Tuning an antibody against a bacterial carrier domain

The target is a carrier domain-containing protein from Eubacterium sp. AF36-5BH.

Target sequence: MRRENAVDIKEGVIECIETIISEIVSGIVVDENTLISREIGIDSLGIVSLVLELEDKFEIDLDDYLADIRSCKDVKTLIEVVTKAKNS

Starting antibody Fv, numbered sequentially along each chain: VH: EVQLVESGGGLVQPGGSLRLSCAASGFTFSDYRMNWVRQAPGKGLEWVSYITQSGSLSYYADSVKGRFTISRDNAKNSLYLQMNSLRAEDTAVYYCARDGIIPLPNFSIYVMDYWGQGTLVTVSS VL: DIVMTQSPLSLPVTPGEPASISCRSSQSLLLLDGESFLDWYLQKPGQSPQLLIYLASNRFSGVPDRFSGSGSGTDFTLKISRVEAEDVGVYYCMQTYNPRTFGQGTRLEIK

Structure prediction before any mutation:
């Protein structure tokens, strides 16, 4: 069983989002309540980049979760999807 | 009480290297994003770099990219700046600064709320 | 990089009179709900910088109400309603949109 817990996954997802948006907006705190929207630079291409970052960070395949990821409104929901993918 | 104390400044020749340290106390260091900001004698402020809470991501001004490396050791409450290939224009007082968090209704923001006293780096032949 | 331009660079003021400092960015600093990612700092003689204003118009804790910030997008203003001797120093605007850039500074002096 992997040693990772919900805190490790949360921190990892936040870091992935920070990687995506850091070249666009540096003054915003990213946390689980942060909305995943075009306004912070996460458009359709941003979602593709985010999926690749998440797959690399967590060493998982997210092909079966792409629709779920595209429909996430905030970081908290994305953490739930990654957790589900990690446990499957 | 929040305290930030820079050290490691001094005189170095062009092309040389120097490592700056910033010792933090009075707060949970690992909860805060950290910055270096410099000021050449008689000149204005120039942001140099910041590093995220875990140390996993770091960002640099174009003027120092590839030559300077920011790092942190959360177990030692310490921030570092490794400066390589130093040039005369790197002569400055170097400040470390904490990114405090201001909560707002829809999101939170970072502001540089506490600054150290600075350490002088002089690059001269 | 986002360029920040301050005006004037030197500002002599008679005590008790108002002061006004302009800051312009090379691109819009508006993000999220129309907030502008522009902060103001003061560096008093011999001291480290201190935060005055965040998000264009919000006074930081402990900053006297004679200081006010205004503007949006690309054009910003810091005002001091009645300058006091302790207000002497260099005022910097800083964008914190991407990643961070200071203006050149405005030196406020008592004449």
């Amino acid at each position: 069983m992997r040693r990772e817990n919900a805190v490790d996954i949360k921190e990892g997802v936040i870091e992935c989002i920070e990687t995506i948006i850091s070249e666009i907006v540096s003054g915003i705190v990213v946390d689980e309540n942060t909305l995943i929207s075009r306004e912070i630079g996460i458009d359709s291409l941003g979602i593709v980049s985010l999926v690749l970052e998440l797959e690399d960070k967590f060493e998982i395949d997210l092909d079966d979760y792409l629709a779920d990821i595209r429909s996430c409104k905030d970081v908290k929901t994305l953490i739930e999807v990654v957790t589900k993918a990690k446990n499957s | 009480e929040v305290q930030l104390v820079e050290s490691g400044g001094g005189l170095v020749q062009p092309g040389g290297s120097l490592r700056l340290s910033c010792a933090a106390s009075g707060f949970t260091f690992s909860d805060y994003r950290m910055n270096w900001v410099r000021q050449a004698p008689g000149k204005g402020l120039e942001w140099v770099s910041y590093i995220t809470q875990s140390g996993s991501l770091s960002y640099y001004a174009d003027s120092v990219k590839g030559r300077f490396t920011i790092s942190r050791d959360n177990a030692k409450n310490s921030l570092y700046l490794q400066m390589n290939s130093l040039r005369a224009e790197d002569t400055a007082v170097y400040y470390c600064a904490r990114d405090g968090i201001i909560p707002l209704p829809n999101f939170s923001i970072y502001v540089m709320d506490y600054w150290g006293q600075g350490t002088l780096v002089t690059v001269s032949s | 990089d986002i360029v920040m331009t301050q005006s004037p660079l030197s500002l002599p003021v008679t005590p008790g009179e108002p002061a006004s400092i302009s800051c312009r960015s090379s691109q819009s600093l508006l993000l999220l709900d129309g907030e502008s990612f522009l902060d103001w700092y003061l560096q008093k003689p011999g001291q480290s910088p201190q935060l005055l204003i965040y998000l264009a118009s919000n006074r930081f804790s402990g900053v006297p109400d004679r200081f006010s910030g205004s503007g949006s997008g690309t054009d910003f203003t810091l005002k001091i309603s009645r300058v006091e001797a302790e207000d002497v120093g260099v005022y910097y605007c800083m964008q914190t949109y991407n990643p961070r850039t200071f203006g050149q500074g405005t030196r406020l002096e008592i004449k």

Every structure and binding effect described here comes from computation, and none has been measured.

The first round changes light Leu32 to Ile and light Thr96 to His. Light Leu32, in CDR-L1, rests against the target's Glu39, while light Thr96, in CDR-L3, hydrogen bonds backbone to backbone with target Gly27. The pair is predicted to be harmless, and the starting design remains the parent sequence. Both contacts survive and the histidine adds a backbone bond to target Ser26, but neighboring light residues lose theirs to that serine, so gains and losses may cancel.

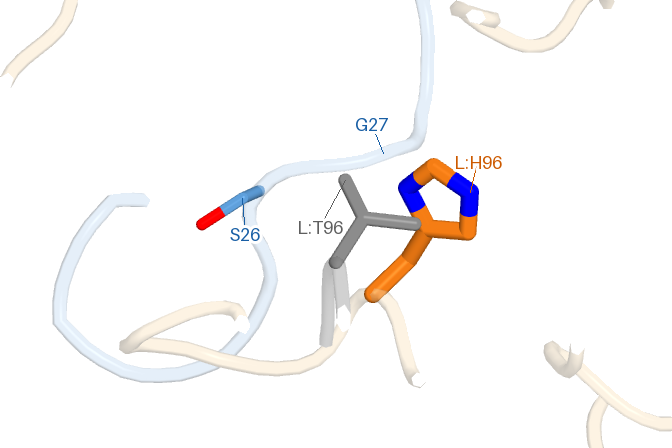
Light Thr96 to His near target Ser26 and Gly27, with the old side chain gray, the new one orange and the target's residues blue. These views use one predicted model apiece and draw its polar contacts as dashes; the text follows the consensus of the predictions, so the two can differ.

Round two pairs heavy Ser54 to Asp with light Tyr97 to Ile. The serine, in CDR-H2, hydrogen bonds to Glu15 on a target helix, and the tyrosine, in CDR-L3, bonds to target Ser26 through their backbones. Predicted affinity holds level, and neither substitution is kept. Isoleucine preserves the backbone bond, while aspartate puts a negative charge near the glutamate with no evident net cost.

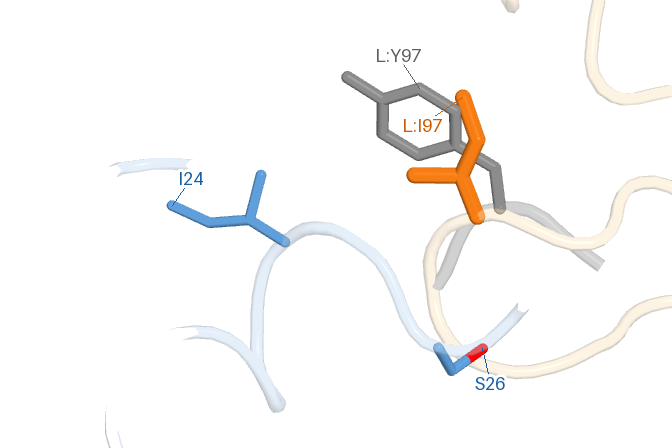
Light Tyr97 to Ile beside target Ile24 and Ser26.

Next, heavy Ser54, with its bond to target Glu15, goes to Thr alone. The prediction is a tie, leaving the parent sequence as it is. Threonine also carries a hydroxyl and makes the same bond.

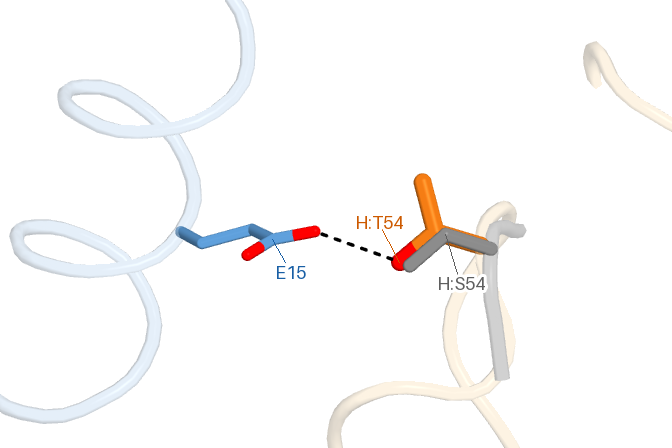
Heavy Ser54 to Thr beside target Glu15.

Round four changes heavy Thr52 to Asn, at a CDR-H2 position that only grazes Glu18 on the target helix. It comes out ahead in the prediction and becomes the parent sequence. The asparagine hydrogen bonds to that glutamate, probably because its amide reaches farther than threonine's hydroxyl, and heavy Leu57 now also leans on target Glu15.

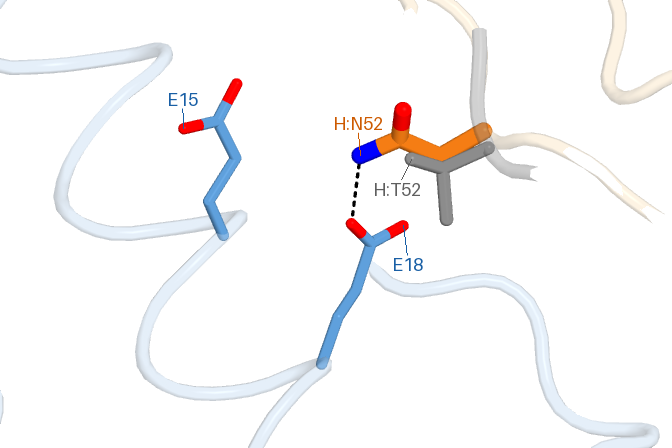
Heavy Thr52 to Asn near target Glu15 and Glu18.

In the same loop, heavy Tyr59 lies against target Ser22 and hydrogen bonds to it. Changing heavy Tyr59 to Phe is predicted to be harmless, though it is not adopted. The ring stays in place without the bond, suggesting that the hydroxyl contributes little.

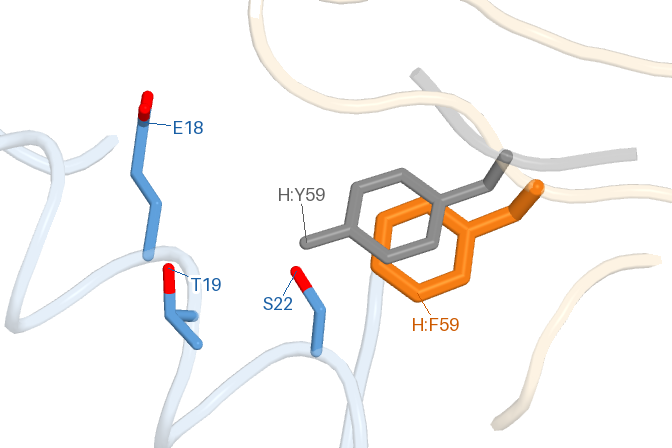
Heavy Tyr59 to Phe near target Glu18, Thr19 and Ser22.

Round six combines heavy Ser108 to Thr with light Phe37 to His. The serine, in CDR-H3, touches target Val29 and bonds to its backbone. The phenylalanine, in CDR-L1, covers Val25, Gly27 and Ile28 of a target loop. Predicted affinity falls sharply, and the pair is dropped. Threonine keeps the serine's contacts, but histidine reaches only target Ile28. A smaller, polar ring on a greasy patch is the likelier cause, although the substitutions are not tested separately.

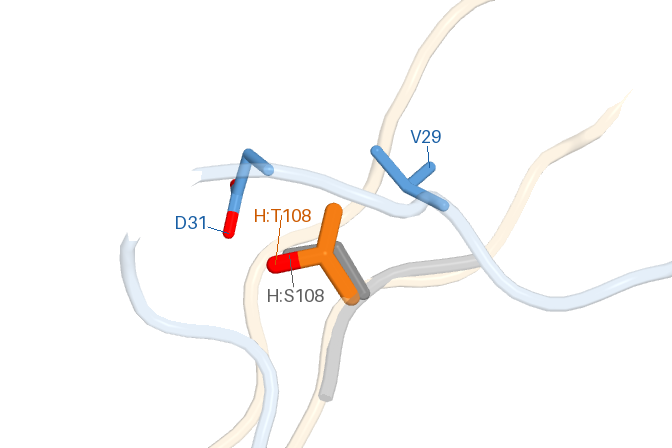
Heavy Ser108 to Thr near target Val29 and Asp31.

Then come heavy Leu57 to Ile and heavy Ile109 to Arg. The leucine, in CDR-H2, sits against target Glu15 and Glu18, and the isoleucine, in CDR-H3, just brushes target Gly27 and Val29. The design draws level in the prediction, so the parent sequence stays. Each replacement touches the same residues as before, and heavy position 109 may be too peripheral for a new charge to matter.

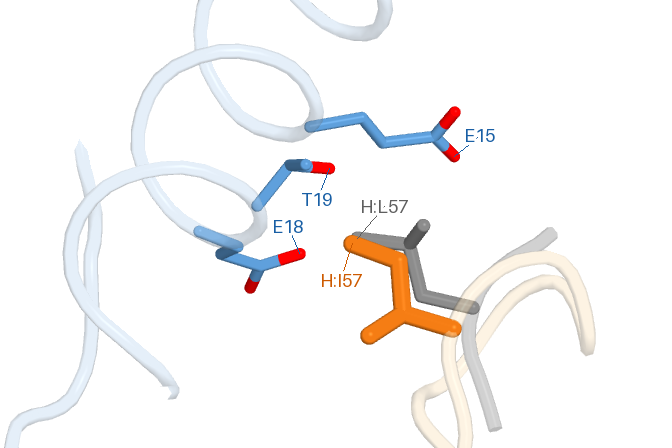
Heavy Leu57 to Ile near target Glu15, Glu18 and Thr19.

Round eight takes heavy Arg33 to Gly, in CDR-H1, where the arginine hydrogen bonds to the backbone of target Ser26. This comes out far behind in the prediction and is discarded. Glycine makes no lasting contact, and heavy Tyr50 also loses touch with that serine. The long arginine side chain probably helps hold the target loop in position.

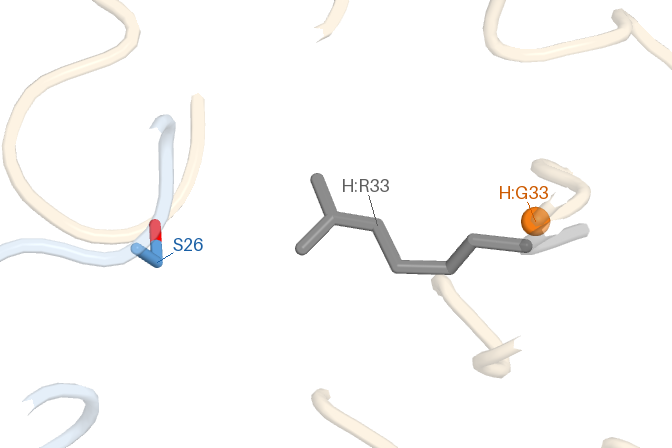
Heavy Arg33 to Gly near target Ser26.

Round nine tries heavy Tyr110 to Phe with light Phe37 to Val. The tyrosine, in CDR-H3, bonds backbone to backbone with target Gly27 and presses on Ile28 and Val29, while the phenylalanine covers target Val25, Gly27 and Ile28. The pair is predicted to be very harmful and is set aside. The new heavy phenylalanine retains the tyrosine's contacts, but the light valine has no steady hold on the target. Suspicion again falls on losing light Phe37, though the missing tyrosine hydroxyl could contribute.

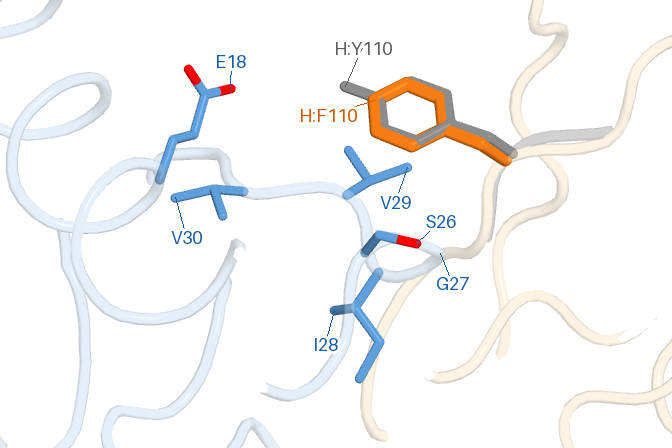
Heavy Tyr110 to Phe with target Glu18 and the stretch from Ser26 to Val30.

In CDR-L1, round ten changes light Leu31 to Val and light Leu32 to Lys. In the parent sequence, the first touches target Val25 and the second lies against target Ile28, Glu39 and Ile40. Predicted affinity falls, and neither is retained. Valine keeps its contact, but lysine leaves all its predecessor's partners for target Arg38. Giving up hydrophobic packing for a place beside another positive residue may explain the loss, though the shorter valine could share responsibility.

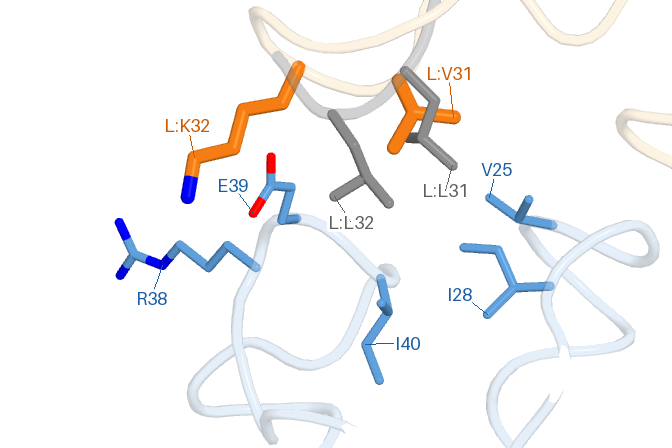
Light Leu31 to Val and light Leu32 to Lys near target Val25, Ile28, Arg38, Glu39 and Ile40.

Round eleven changes heavy Phe107 to Glu, replacing a CDR-H3 ring that rests on target Ile28. The substitution is predicted to be harmful and is left out. Glutamate hardly reaches the isoleucine, and a charged group is presumably a poor partner for that hydrocarbon surface.

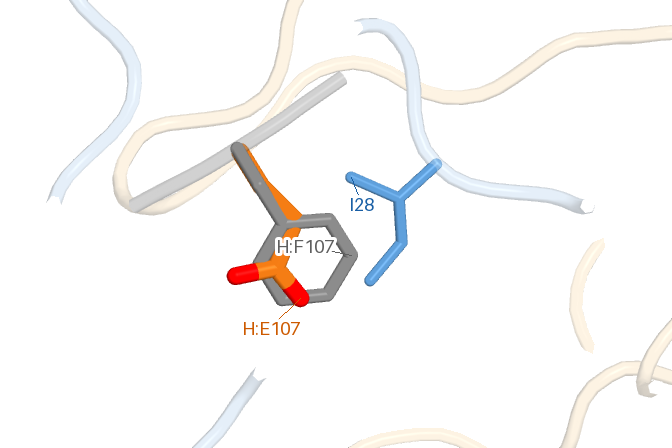
Heavy Phe107 to Glu beside target Ile28.

Next is heavy Tyr110 to Glu, at the residue that meets target Gly27, Ile28 and Val29. Predicted affinity falls steeply, and the parent sequence stands. No reliable bound arrangement emerges, so there are no new contacts to interpret. Plausibly, this hydrophobic stretch cannot accommodate an acid in place of a large ring.

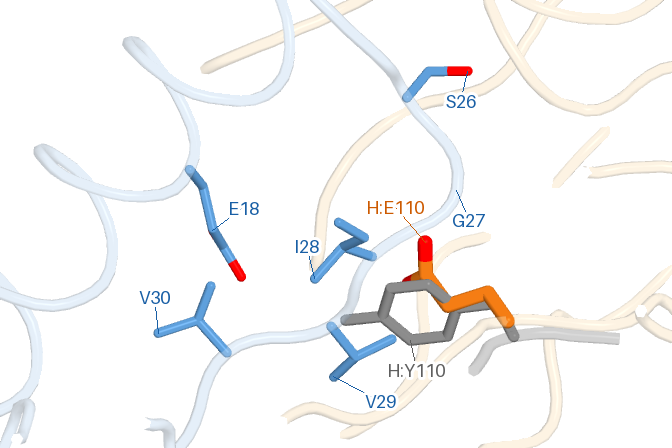
Heavy Tyr110 to Glu with target Glu18 and the stretch from Ser26 to Val30.

Round thirteen changes heavy Arg33 to Met and heavy Tyr110 to His, altering the partners of the target's Ser26 backbone and of its Gly27, Ile28 and Val29, respectively. The design lands far behind in the prediction and is not kept. Methionine, long but lacking arginine's hydrogen bond donors, finds no stable contact. Histidine keeps the backbone bond and target Val29 but loses Ile28. Either loss could matter.

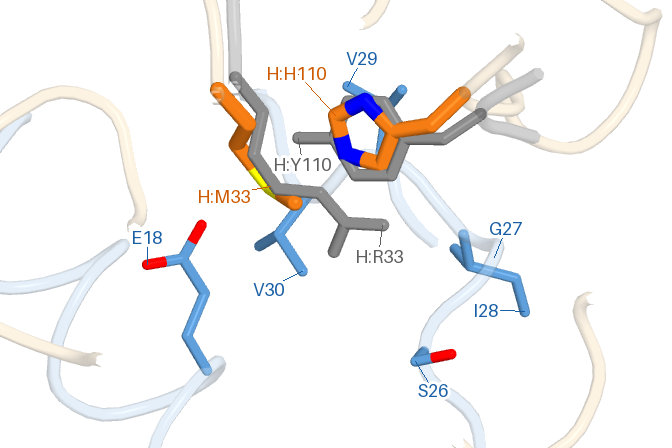
Heavy Tyr110 to His and heavy Arg33 to Met with target Glu18 and the stretch from Ser26 to Val30.

Round fourteen changes light Tyr97 to Leu, where the tyrosine's contact is its backbone bond to target Ser26. This is predicted to be helpful and joins the parent sequence. Leucine keeps the bond and settles against target Val25, a likely source of the gain. Isoleucine showed no such contact in round two, so shape may matter as well as hydrophobicity.

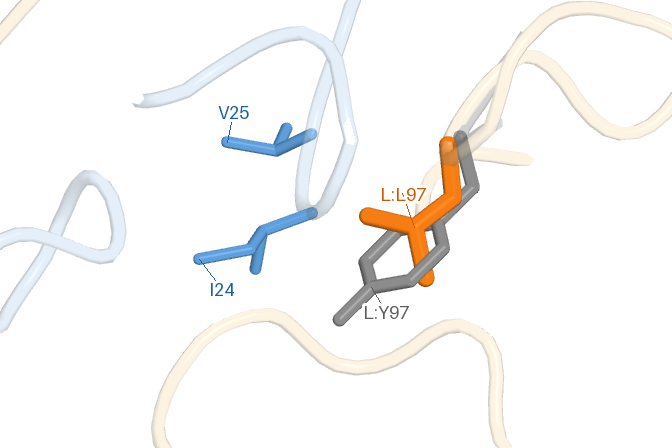
Light Tyr97 to Leu beside target Ile24 and Val25.

Heavy Arg33, still bonded to the target's Ser26 backbone, is then changed to His. Predicted affinity falls, so the arginine stays. Histidine loses the bond and only skims target Glu18. Together with glycine and methionine, this suggests that the position needs both reach and a hydrogen bond donor.

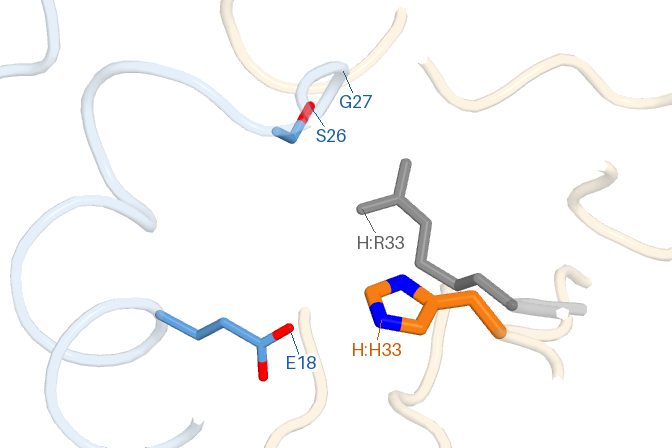
Heavy Arg33 to His near target Glu18, Ser26 and Gly27.

Round sixteen tests light Leu32 to Ile by itself, with the leucine now lying against target Arg38 and Glu39. It proves neutral in the prediction and is not carried forward. Isoleucine contacts target Ile28 and Ile40 instead, apparently an even trade between similar side chains.

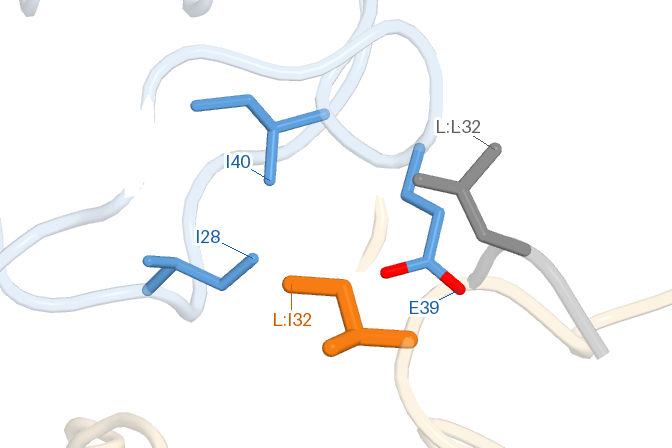
Light Leu32 to Ile near target Ile28, Glu39 and Ile40, with the old binder laid onto the new pose.

Round seventeen changes light Leu31 to Met and light Asn98 to Arg. The leucine touches target Val25, Glu39 and Ile40, and the asparagine, in CDR-L3, hydrogen bonds to the backbone of target Glu23. The pair comes out ahead in the prediction, and both are kept. Methionine holds target Val25 and Glu39, while arginine lies along target Glu23 and Ile24 and bonds to both backbones. That longer reach may outweigh the bonds lost at light Thr96 and Pro99, but neither substitution can be credited alone.

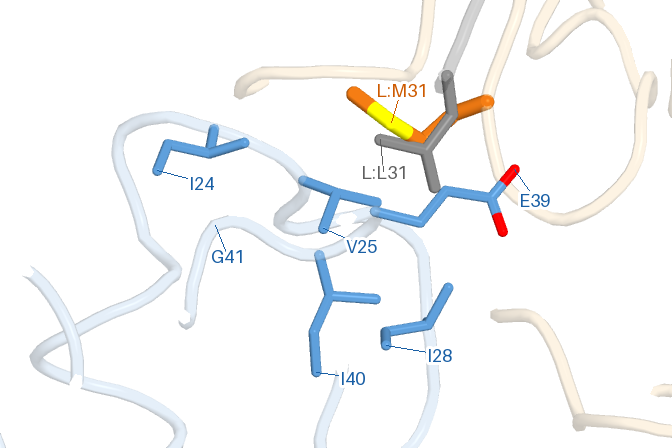
Light Leu31 to Met near target Ile24, Val25, Ile28, Glu39, Ile40 and Gly41.

The best design therefore carries heavy Thr52 to Asn, light Leu31 to Met, light Tyr97 to Leu and light Asn98 to Arg. It comes out far ahead of the start in the prediction, with a confidently modelled interface, although the bond from heavy Asn52 to target Glu18 is no longer evident there.

Final sequence: VH: EVQLVESGGGLVQPGGSLRLSCAASGFTFSDYRMNWVRQAPGKGLEWVSYINQSGSLSYYADSVKGRFTISRDNAKNSLYLQMNSLRAEDTAVYYCARDGIIPLPNFSIYVMDYWGQGTLVTVSS VL: DIVMTQSPLSLPVTPGEPASISCRSSQSLLMLDGESFLDWYLQKPGQSPQLLIYLASNRFSGVPDRFSGSGSGTDFTLKISRVEAEDVGVYYCMQTLRPRTFGQGTRLEIK

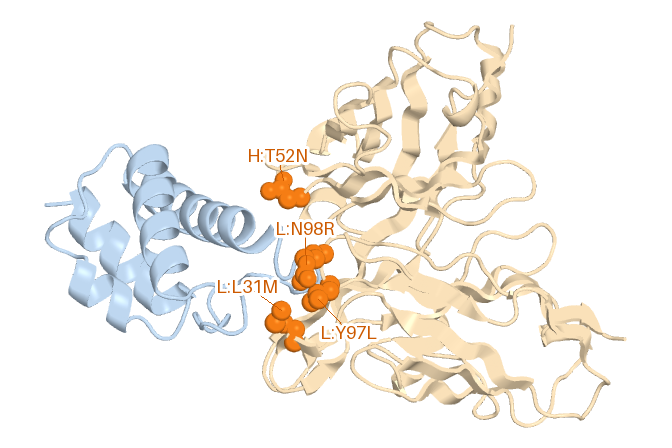
The whole final complex, with the target pale blue, the binder pale orange and the side chains that differ from the start as orange spheres.

The predictions favor a binder that grips the target loop from Glu23 to Val29, bonding to its backbone and covering its hydrophobic side chains. The backbone bonds come from arginines at heavy 33 and light 98, and from the main chain of heavy Ser108, heavy Tyr110 and light Leu97. The cover comes from large aromatic rings at heavy 107, heavy 110 and light 37, with aliphatic side chains at light 31, 32 and 97, leucine being favored at the last. The target helix is more forgiving, favoring asparagine at heavy 52 and tolerating conservative substitutions at heavy 54, 57 and 59. The predictions argue against replacing heavy Arg33 or putting acids at heavy 107 or 110 and, less certainly because these changes came in pairs, against a small or polar side chain at light 37 or lysine at light 32.